# Reviewing a nanobody against the helical face of PRM1

A lone tryptophan marks the binding site, set in a helix among phenylalanines and leucines and next to a glutamine. The target is the plasma membrane fusion protein PRM1 from Pseudogymnoascus, possibly a single domain of it, and the binder is a 118-residue nanobody. Nothing here was tested at the bench: all structures and effects on binding are a model's predictions.

Target sequence: MLFSRFTISALCVGAGLAATTRDVSLAQGQAAVVALKSLQEDVTASAALIKTNVAKIGPFSQPADIAAPVAAIKEAFVEIVASFKNATDAIKAGAAPVGARQLPTDPTAIATEIAGIVNNIAGTLLGLFLSFLGTVTASKLWQEISNPLLQAFTDVMSTLETIPGLNVVLDIARGILNSIPVPGLNMPGL

Starting nanobody: EVQLVESGGRLVRTGGSLRLSCAASGSVSRILFMGWFRQAPGKEREVVALIFSGNGETWHADFVKGRFTISRDNAKNTVYLQMNSLKPEDTAVYYCAAAKSLNFNFYWGQGTQVTVSS

The two are predicted to dock like this:
């Protein structure tokens, strides 16, 4: 599912974006790029594992037949949430790793990279949500276990919004992405 | 609050086509996606198709792929379900839904009956 990357590329053409991104702190922005790339890799790997196990939940599955897939899904959700929390902590620390020579140095390029990675992560979370829609059993499991993950994504977004200059970029990306809301304190906790 | 009004459900013959409409009104900002669900007698409500507000991407359940197509008119805040090659198994009450998050807290319409006869 690649539509998220395509959408973010169109976002970066706006003239107002270039003026805003000149205020992005280089060190804080680079730290966010590194943390988000690591998060994207972890989320992608865990999502693939979850989708494999969700595929074992059929419409006529008995509880005993799916106990192991369900346990694997729950464990992978714990791992994804931990990865999000690690990313939040790394972004707050604000220090780019030594030897990261491939990092963008232009404020606009930094904002563009961050928006692109966020879009890819959001697309992966959407893909997970869609994979649970195939059966009533999987849908109920998603409803039971997804709130910590959705909150963890919201926490990453909120942390990124504290970086000077990124708030406007993320607002624009949020308007286009609109696939994963950033509800602030209005997470639907149900 | 979001208010959803479905229309277009009726009796059709097997192999026929039908288009359902759902108009959204009220506090429609921040709707993440809209979609169609259906509930046959004695069965749980199941998702048929979704359309996402941001990039307009769509998702269709495997049992309707190639036959049903969800679409949207953003100017009218209206979502459509084009149903082709209808089968008796498609007989159900079809519900429009809107969501502001991925946690299945939906706003629902009243439903529209689709009946597919042999």
């Amino acid at each position: 599912m690649l539509f998220s990357r395509f959408t973010i590329s169109a976002l970066c053409v706006g003239a107002g974006l270039a003026a805003t991104t000149r205020d992005v702190s280089l060190a804080q922005g680079q730290a966010a790029v590194v943390a988000l790339k690591s998060l994207q890799e972890d989320v992608t790997a865990s999502a693939a594992l979850i989708k494999t196990n969700v595929a074992k939940i059929g419409p006529f599955s008995q509880p005993a037949d799916i106990a192991a897939p369900v346990a694997a899904i729950k464990e992978a959700f714990v791992e994804i949430v931990a990865s999000f929390k690690n990313a939040t902590d790394a972004i707050k620390a604000g220090a780019a790793p030594v030897g990261a020579r491939q990092l963008p140095t232009d404020p606009t390029a930094i904002a563009t990279e961050i928006a692109g990675i966020v879009n890819n992560i959001a697309g992966t979370l959407l893909g997970l949500f869609l994979s649970f829609l195939g059966t009533v059993t999987a849908s109920k499991l998603w409803q039971e276990i997804s709130n910590p993950l959705l909150q963890a994504f919201t926490d990453v977004m909120s942390t990124l919004e504290t970086i000077p200059g990124l708030n406007v970029v993320l607002d624009i990306a949020r308007g286009i992405l609109n696939s994963i809301p950033v509800p602030g304190l209005n997470m639907p906790g149900l | 609050e979001v208010q959803l009004v479905e229309s277009g459900g009726r009796l059709v013959r097997t192999g026929g086509s039908l288009r359902l409409s759902c108009a959204a009104s009220g506090s429609v900002s921040r709707i993440l996606f809209m979609g169609w669900f259906r509930q046959a007698p004695g069965k749980e409500r199941e998702v048929v198709a979704l359309i996402f507000s941001g990039n307009g991407e769509t998702w269709h359940a495997d049992f309707v792929k190639g036959r049903f197509t969800i679409s949207r008119d953003n100017a009218k805040n209206t979502v459509y379900l084009q149903m082709n090659s209808l089968k008796p198994e498609d007989t159900a009450v079809y519900y429009c839904a809107a969501a502001k998050s991925l946690n299945f807290n939906f706003y629902w319409g009243q439903g529209t009956q689709v009946t597919v006869s042999s």

Numbering runs sequentially along each chain, without an antibody scheme. At the start, the binder's CDR3 loop lies against target Phe129 and Trp142, while CDR2 covers target Leu126, Leu130 and Leu133. Every swap is in the binder, and each candidate is built from the running best and compared with it.

## 1. Phe104 to Glu

Phe104, in CDR3, nestles among target Phe129, Leu133, Ser139, Trp142 and Gln143. Swapping it for glutamate is expected to reduce affinity, so the starting design remains the running best. The candidate has no reliable modelled pose. A likely reason is the cost of burying a negative charge in a mostly nonpolar pocket.

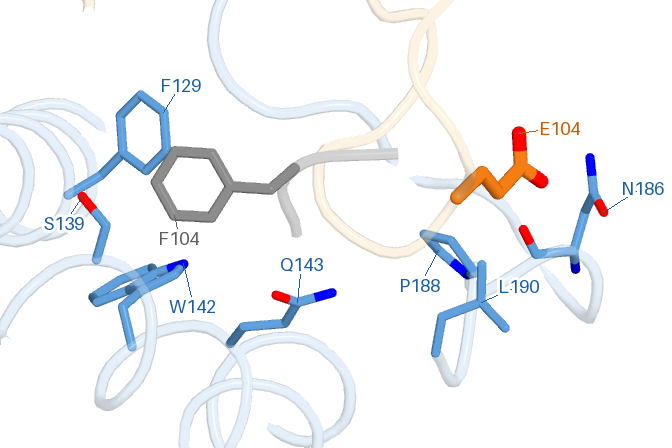
Phe104 (gray) to Glu (orange), with the variant laid onto the earlier pose and target residues, including Phe129, Trp142 and Gln143, in blue. In every panel, a dashed line is a polar contact in that particular model; the text follows the consensus of the predictions, so the two can differ.

## 2. Glu57 to Phe

Glu57, in CDR2, touches Phe3 near the start of the target chain. Phenylalanine here is predicted to boost binding, and this candidate becomes the running best. The binder shifts, and the new ring rests on target Leu126. That hydrocarbon surface probably suits a ring better than a carboxylate, which prefers to stay in water.

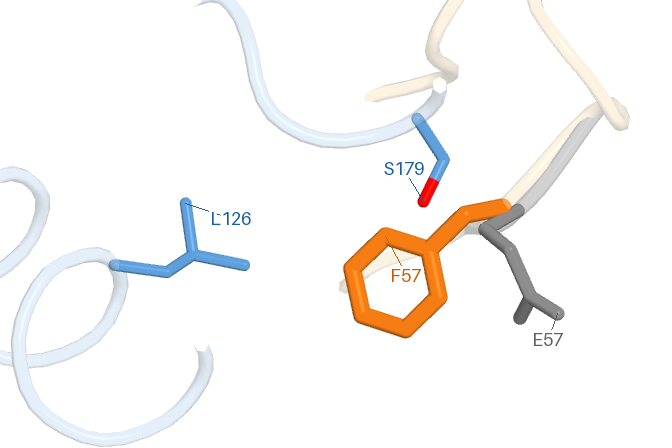
Glu57 to Phe near target Leu126 and Ser179, with the old binder laid onto the new pose.

## 3. Leu102 to Gln and Asn105 to Gln

Both swaps fall in CDR3. Leu102 contacts target Phe129, Leu150 and Pro181 and makes a backbone hydrogen bond to Trp142, while Asn105 hydrogen-bonds to target Gln143. Together the swaps are predicted to diminish binding sharply, and neither is kept.

No dependable pose emerges. Glutamine may be too polar for the surroundings of position 102, or too long to preserve the bond at 105; this candidate cannot separate the two.

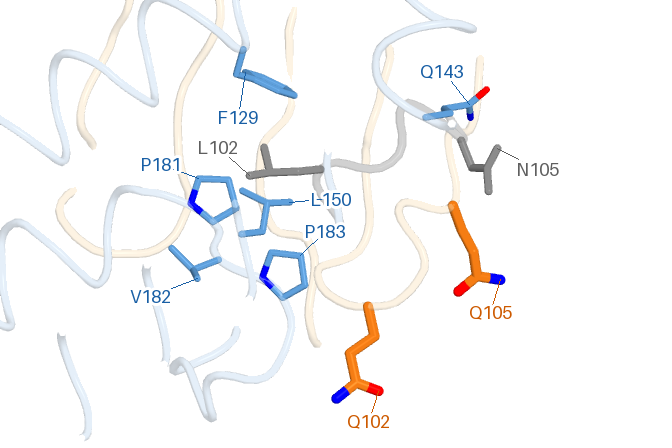
Leu102 to Gln and Asn105 to Gln, laid onto the earlier pose, with target Phe129, Gln143, Leu150 and Pro181.

## 4. Phe52 to Leu

In the running best, Phe52 of CDR2 leans on target Pro181. With leucine in its place, affinity is expected to be greatly reduced, so Phe52 stays. The variant cannot be placed on the target with confidence. Since leucine is also hydrophobic, the size or flat face of the ring seems to matter.

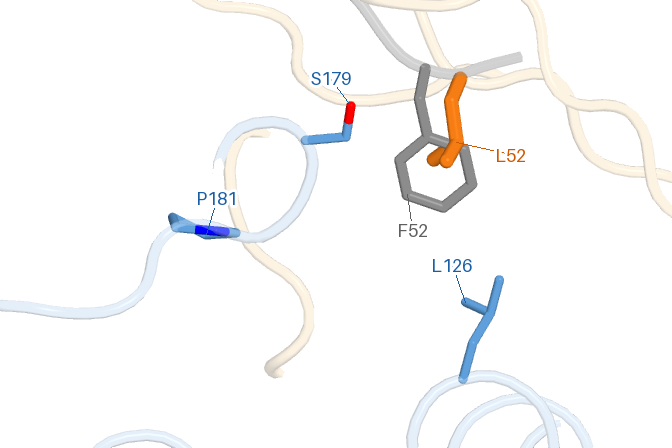
Phe52 to Leu, with target Leu126, Ser179 and Pro181.

## 5. Phe57 to Arg

This swap puts a long, positively charged side chain where Phe57 meets target Leu126. It is predicted to diminish binding and is set aside. The binder moves, and the arginine only grazes target Val182 and Leu190. Both charges tried here fare worse than phenylalanine, which suggests that the position favors nonpolar contact.

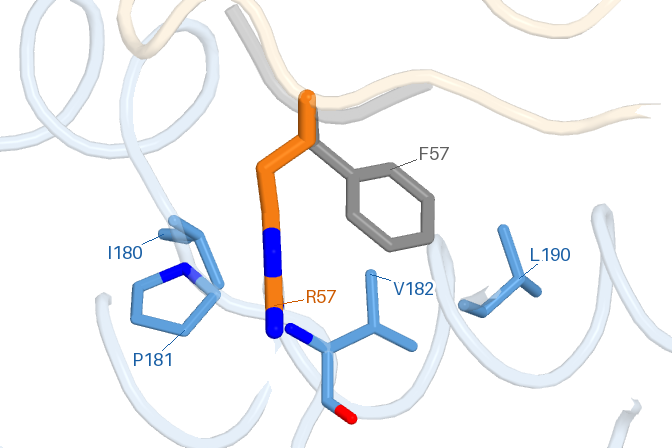
Phe57 to Arg near target Val182 and Leu190, with the old binder laid onto the new pose.

## 6. Leu102 to Trp

Leu102, which sits against target Phe129, Leu150 and Pro181, gives way to the largest aromatic side chain. The swap is expected to enhance affinity greatly, making this the new running best.

In an adjusted pose, Trp102 keeps the contacts with target Phe129 and Leu150 and the backbone bond to Trp142, and it touches Met187 instead of Pro181. The broad indole probably fills this hydrophobic space more completely than leucine does.

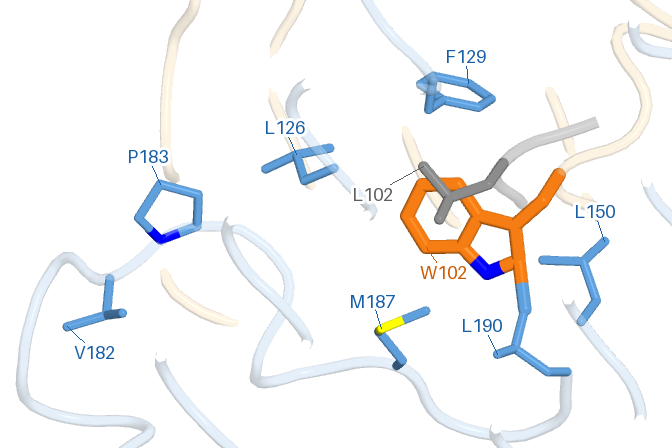
Leu102 to Trp, with target Leu126, Phe129, Leu150 and Met187.

## 7. Gly54 to Thr

Gly54, in CDR2, has no lasting contact with the target. Threonine leaves predicted binding essentially unchanged, and the running best keeps its glycine. Thr54 does form a hydrogen bond to the backbone of target Asn178, and binder Asn55 gains contact with target Ser179. The new bond may do little more than replace one to water.

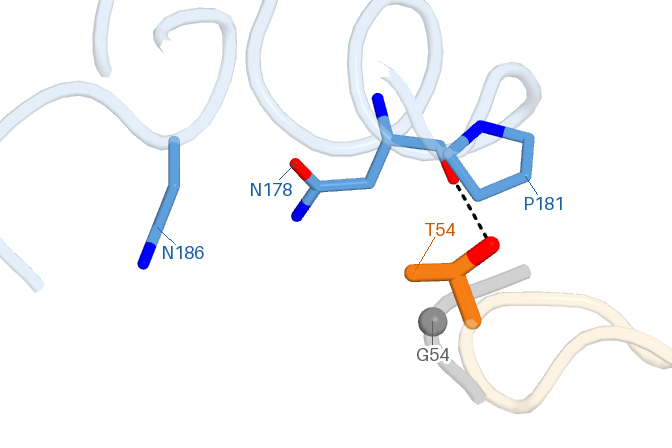
Gly54 to Thr, with target Asn178, Pro181 and Asn186.

## 8. Phe57 to Ser and Phe104 to Thr

Small hydroxyl-bearing side chains replace two rings: Phe57, which covers target Leu126, and Phe104, now surrounded by target Phe129, Phe132, Leu133, Ser139, Trp142 and Gln143. The pair is expected to reduce affinity severely and is dropped. No trustworthy pose is found. Loss of nonpolar surface from both loops is a plausible cause, though each swap's share is unknown.

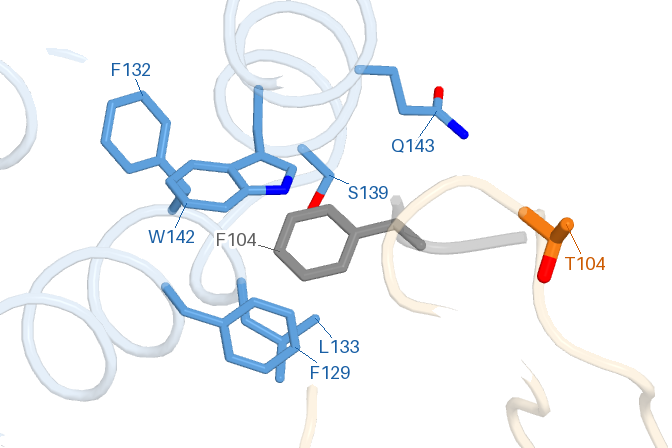
Phe104 to Thr, laid onto the earlier pose, with target Phe129, Phe132, Leu133 and Trp142.

## 9. Trp102 to Phe

Trp102 contacts target Phe129, Leu150 and Met187, with its backbone bonded to Trp142. The smaller ring of phenylalanine is predicted to diminish binding, so tryptophan is retained. Phe102 keeps all the same partners, so the contacts alone do not explain the loss. It may simply cover them less fully.

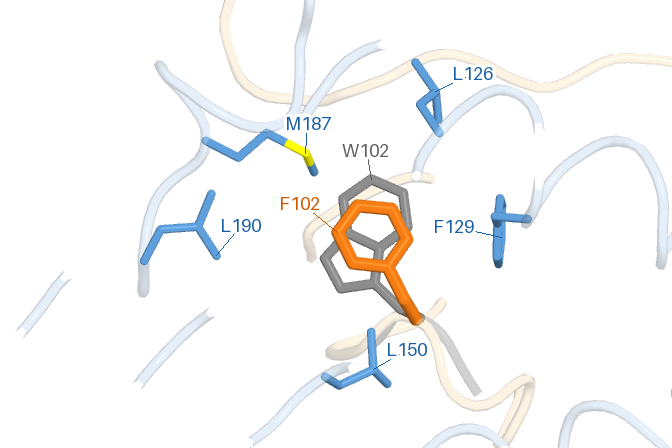
Trp102 to Phe, with target Phe129, Leu150 and Met187.

## 10. Trp59 to Met

Trp59, in CDR2, lies over target Leu130. Methionine here is expected to reduce affinity by a wide margin and is not carried forward. Met59 still reaches target Leu130 and adds Phe6, but the binder changes position. A rigid ring may brace this part of the interface in a way that a flexible chain cannot.

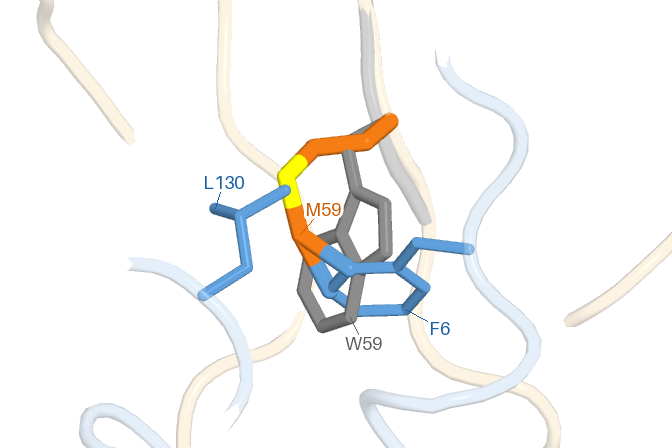
Trp59 to Met near target Phe6 and Leu130, with the old binder laid onto the new pose.

## 11. Phe106 to Tyr

Phe106, in CDR3, presses against target Leu133, and the swap adds just a hydroxyl to its ring. That addition is predicted to diminish binding, leaving the running best as it is. Tyr106 makes only glancing contact with the leucine, perhaps because the ring moves to give its hydroxyl room or access to water.

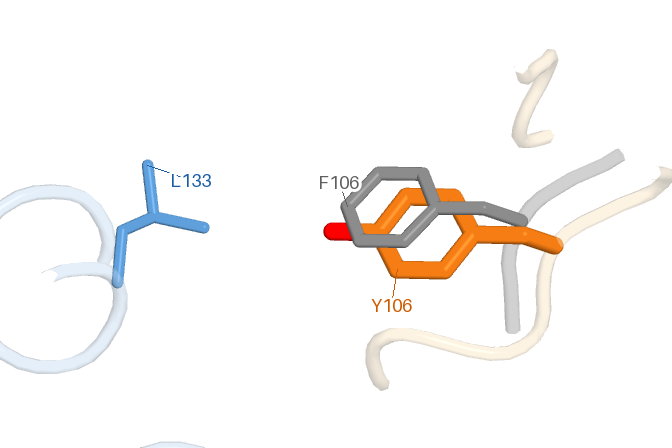
Phe106 to Tyr, beside target Leu133.

## 12. Phe52 to Pro and Phe104 to Thr

Phe52 now rests on target Leu126, while Phe104 occupies the pocket between target Phe129 and Trp142. Binding is predicted to be greatly diminished when they become proline and threonine, and both rings stay.

The model gives no convincing pose. Proline may distort CDR2, and threonine may leave the pocket underfilled. Thr104 has appeared only alongside other swaps, so its own cost is uncertain.

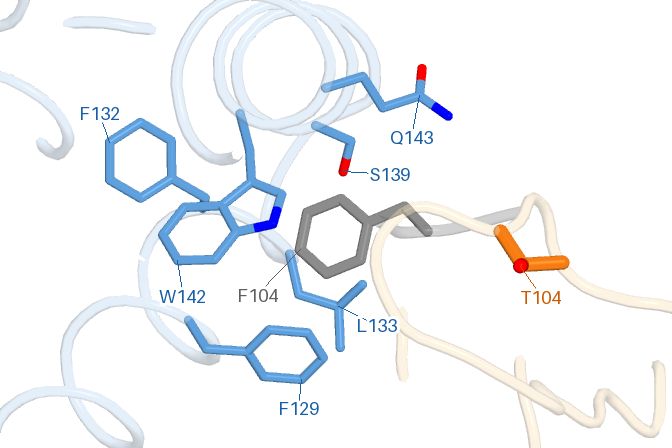
Phe104 to Thr, laid onto the earlier pose, among target Phe129, Ser139, Trp142 and Gln143.

## 13. Trp102 to Tyr

Tyrosine takes the place of the indole that touches target Phe129, Leu150 and Met187. This is expected to reduce affinity sharply, and Trp102 remains. Unlike the phenylalanine variant, this candidate has no well-defined pose. The contrast suggests that, beyond the cost of a smaller ring, a hydroxyl is poorly tolerated among these nonpolar residues.

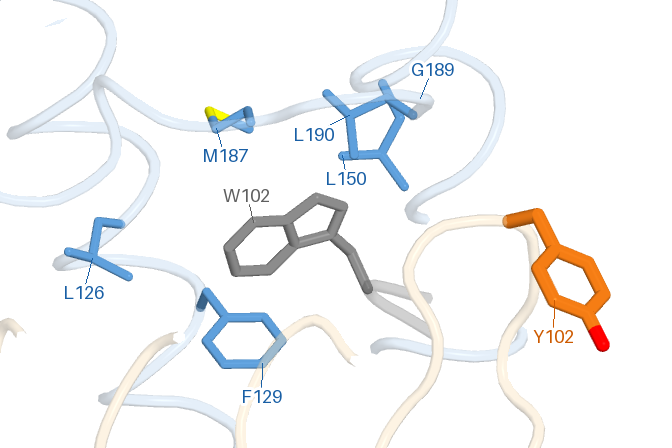
Trp102 to Tyr, laid onto the earlier pose, with target Phe129, Leu150 and Met187.

## 14. Trp59 to Phe and Phe104 to Met

Trp59 touches target Leu130, and Phe104 contacts target Phe129, Phe132, Leu133, Ser139, Trp142 and Gln143. Swapping them for phenylalanine and methionine is predicted to boost binding, and both changes enter the running best.

Phe59 stays on target Leu130. Met104 keeps every pocket partner and gains a backbone hydrogen bond to target Gln143, while binder Asn103 loses its own backbone bond to that residue. Methionine may mould itself to the pocket while phenylalanine preserves a rigid ring at 59, but neither swap can be credited alone.

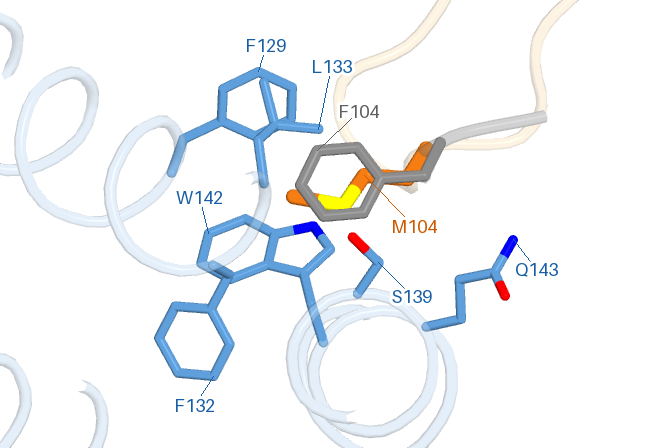
Phe104 to Met, with target Phe129, Phe132, Leu133, Ser139, Trp142 and Gln143.

## 15. Leu50 to Phe

Leu50, in CDR2, lightly brushes target Leu130 and Leu133. Enlarging it to phenylalanine is expected to reduce affinity greatly, so the leucine is kept.

Phe50 makes fuller contact with both leucines, but the binder shifts. Its Glu44 gains a hydrogen bond to the backbone of target Thr137, and its Phe57 and Trp102 reach target Pro181 and Pro183, respectively. Meanwhile Phe52 loses target Leu126, and Met104 no longer lies against target Gln143. The extra bulk probably pushes the binder out of a better overall fit.

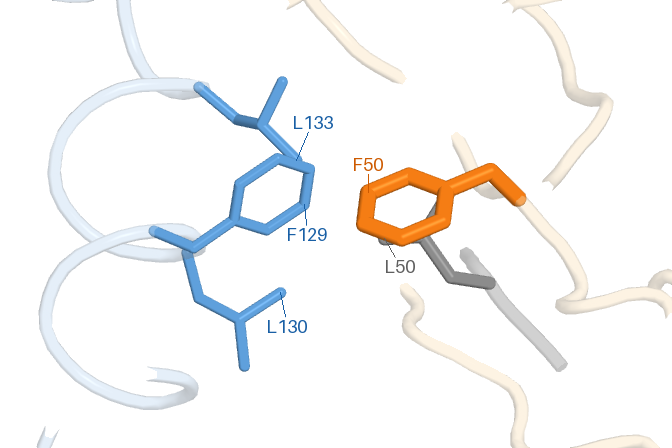
Leu50 to Phe, with target Phe129, Leu130 and Leu133.

## The best design and what the target wants

Candidate 14 is the best overall. It carries Glu57 to Phe, Trp59 to Phe, Leu102 to Trp and Phe104 to Met, which together are expected to enhance affinity greatly over the start, and its interface is modelled with confidence.

Its sequence: EVQLVESGGRLVRTGGSLRLSCAASGSVSRILFMGWFRQAPGKEREVVALIFSGNGFTFHADFVKGRFTISRDNAKNTVYLQMNSLKPEDTAVYYCAAAKSWNMNFYWGQGTQVTVSS

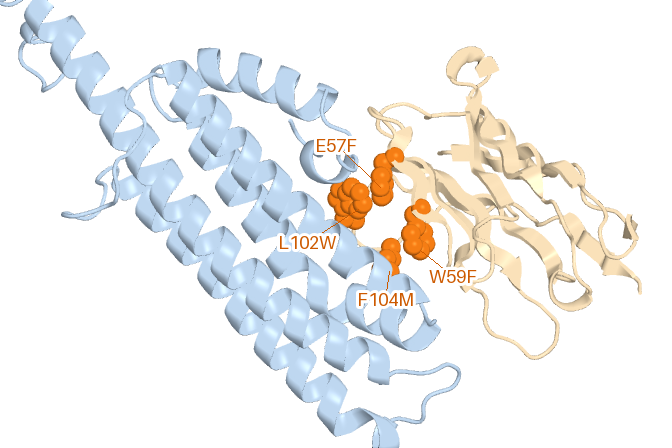
The whole final complex, with the target in pale blue, the binder in pale orange and the side chains that differ from the start as orange spheres.

The predictions favor a hydrophobic CDR3 anchored around target Phe129 and Trp142. Tryptophan is the best residue tried at binder position 102, where it ends up touching target Leu126, Phe129, Leu150 and Gly184 and keeps the backbone bond to Trp142. Position 104 suits a sizeable nonpolar side chain: phenylalanine, or methionine when paired with Phe59. At 106, phenylalanine is preferred to tyrosine against target Leu133.

In CDR2, the predictions favor aromatic rings at 52 and 57, against target Leu126, and at 59, against target Leu130. Binder Phe33 and Val47 extend the nonpolar surface, and Glu44, Asn55 and Asn105 supply hydrogen bonds, though none of these was varied alone.

The predictions argue against charge at 57, glutamate at 104, ring hydroxyls at 102 and 106, non-aromatic replacements at 52 and 59, and extra bulk at 50. Added contacts do not by themselves raise predicted affinity, as positions 50 and 54 show. This target appears to favor nonpolar side chains closely matched in size and shape to the space available.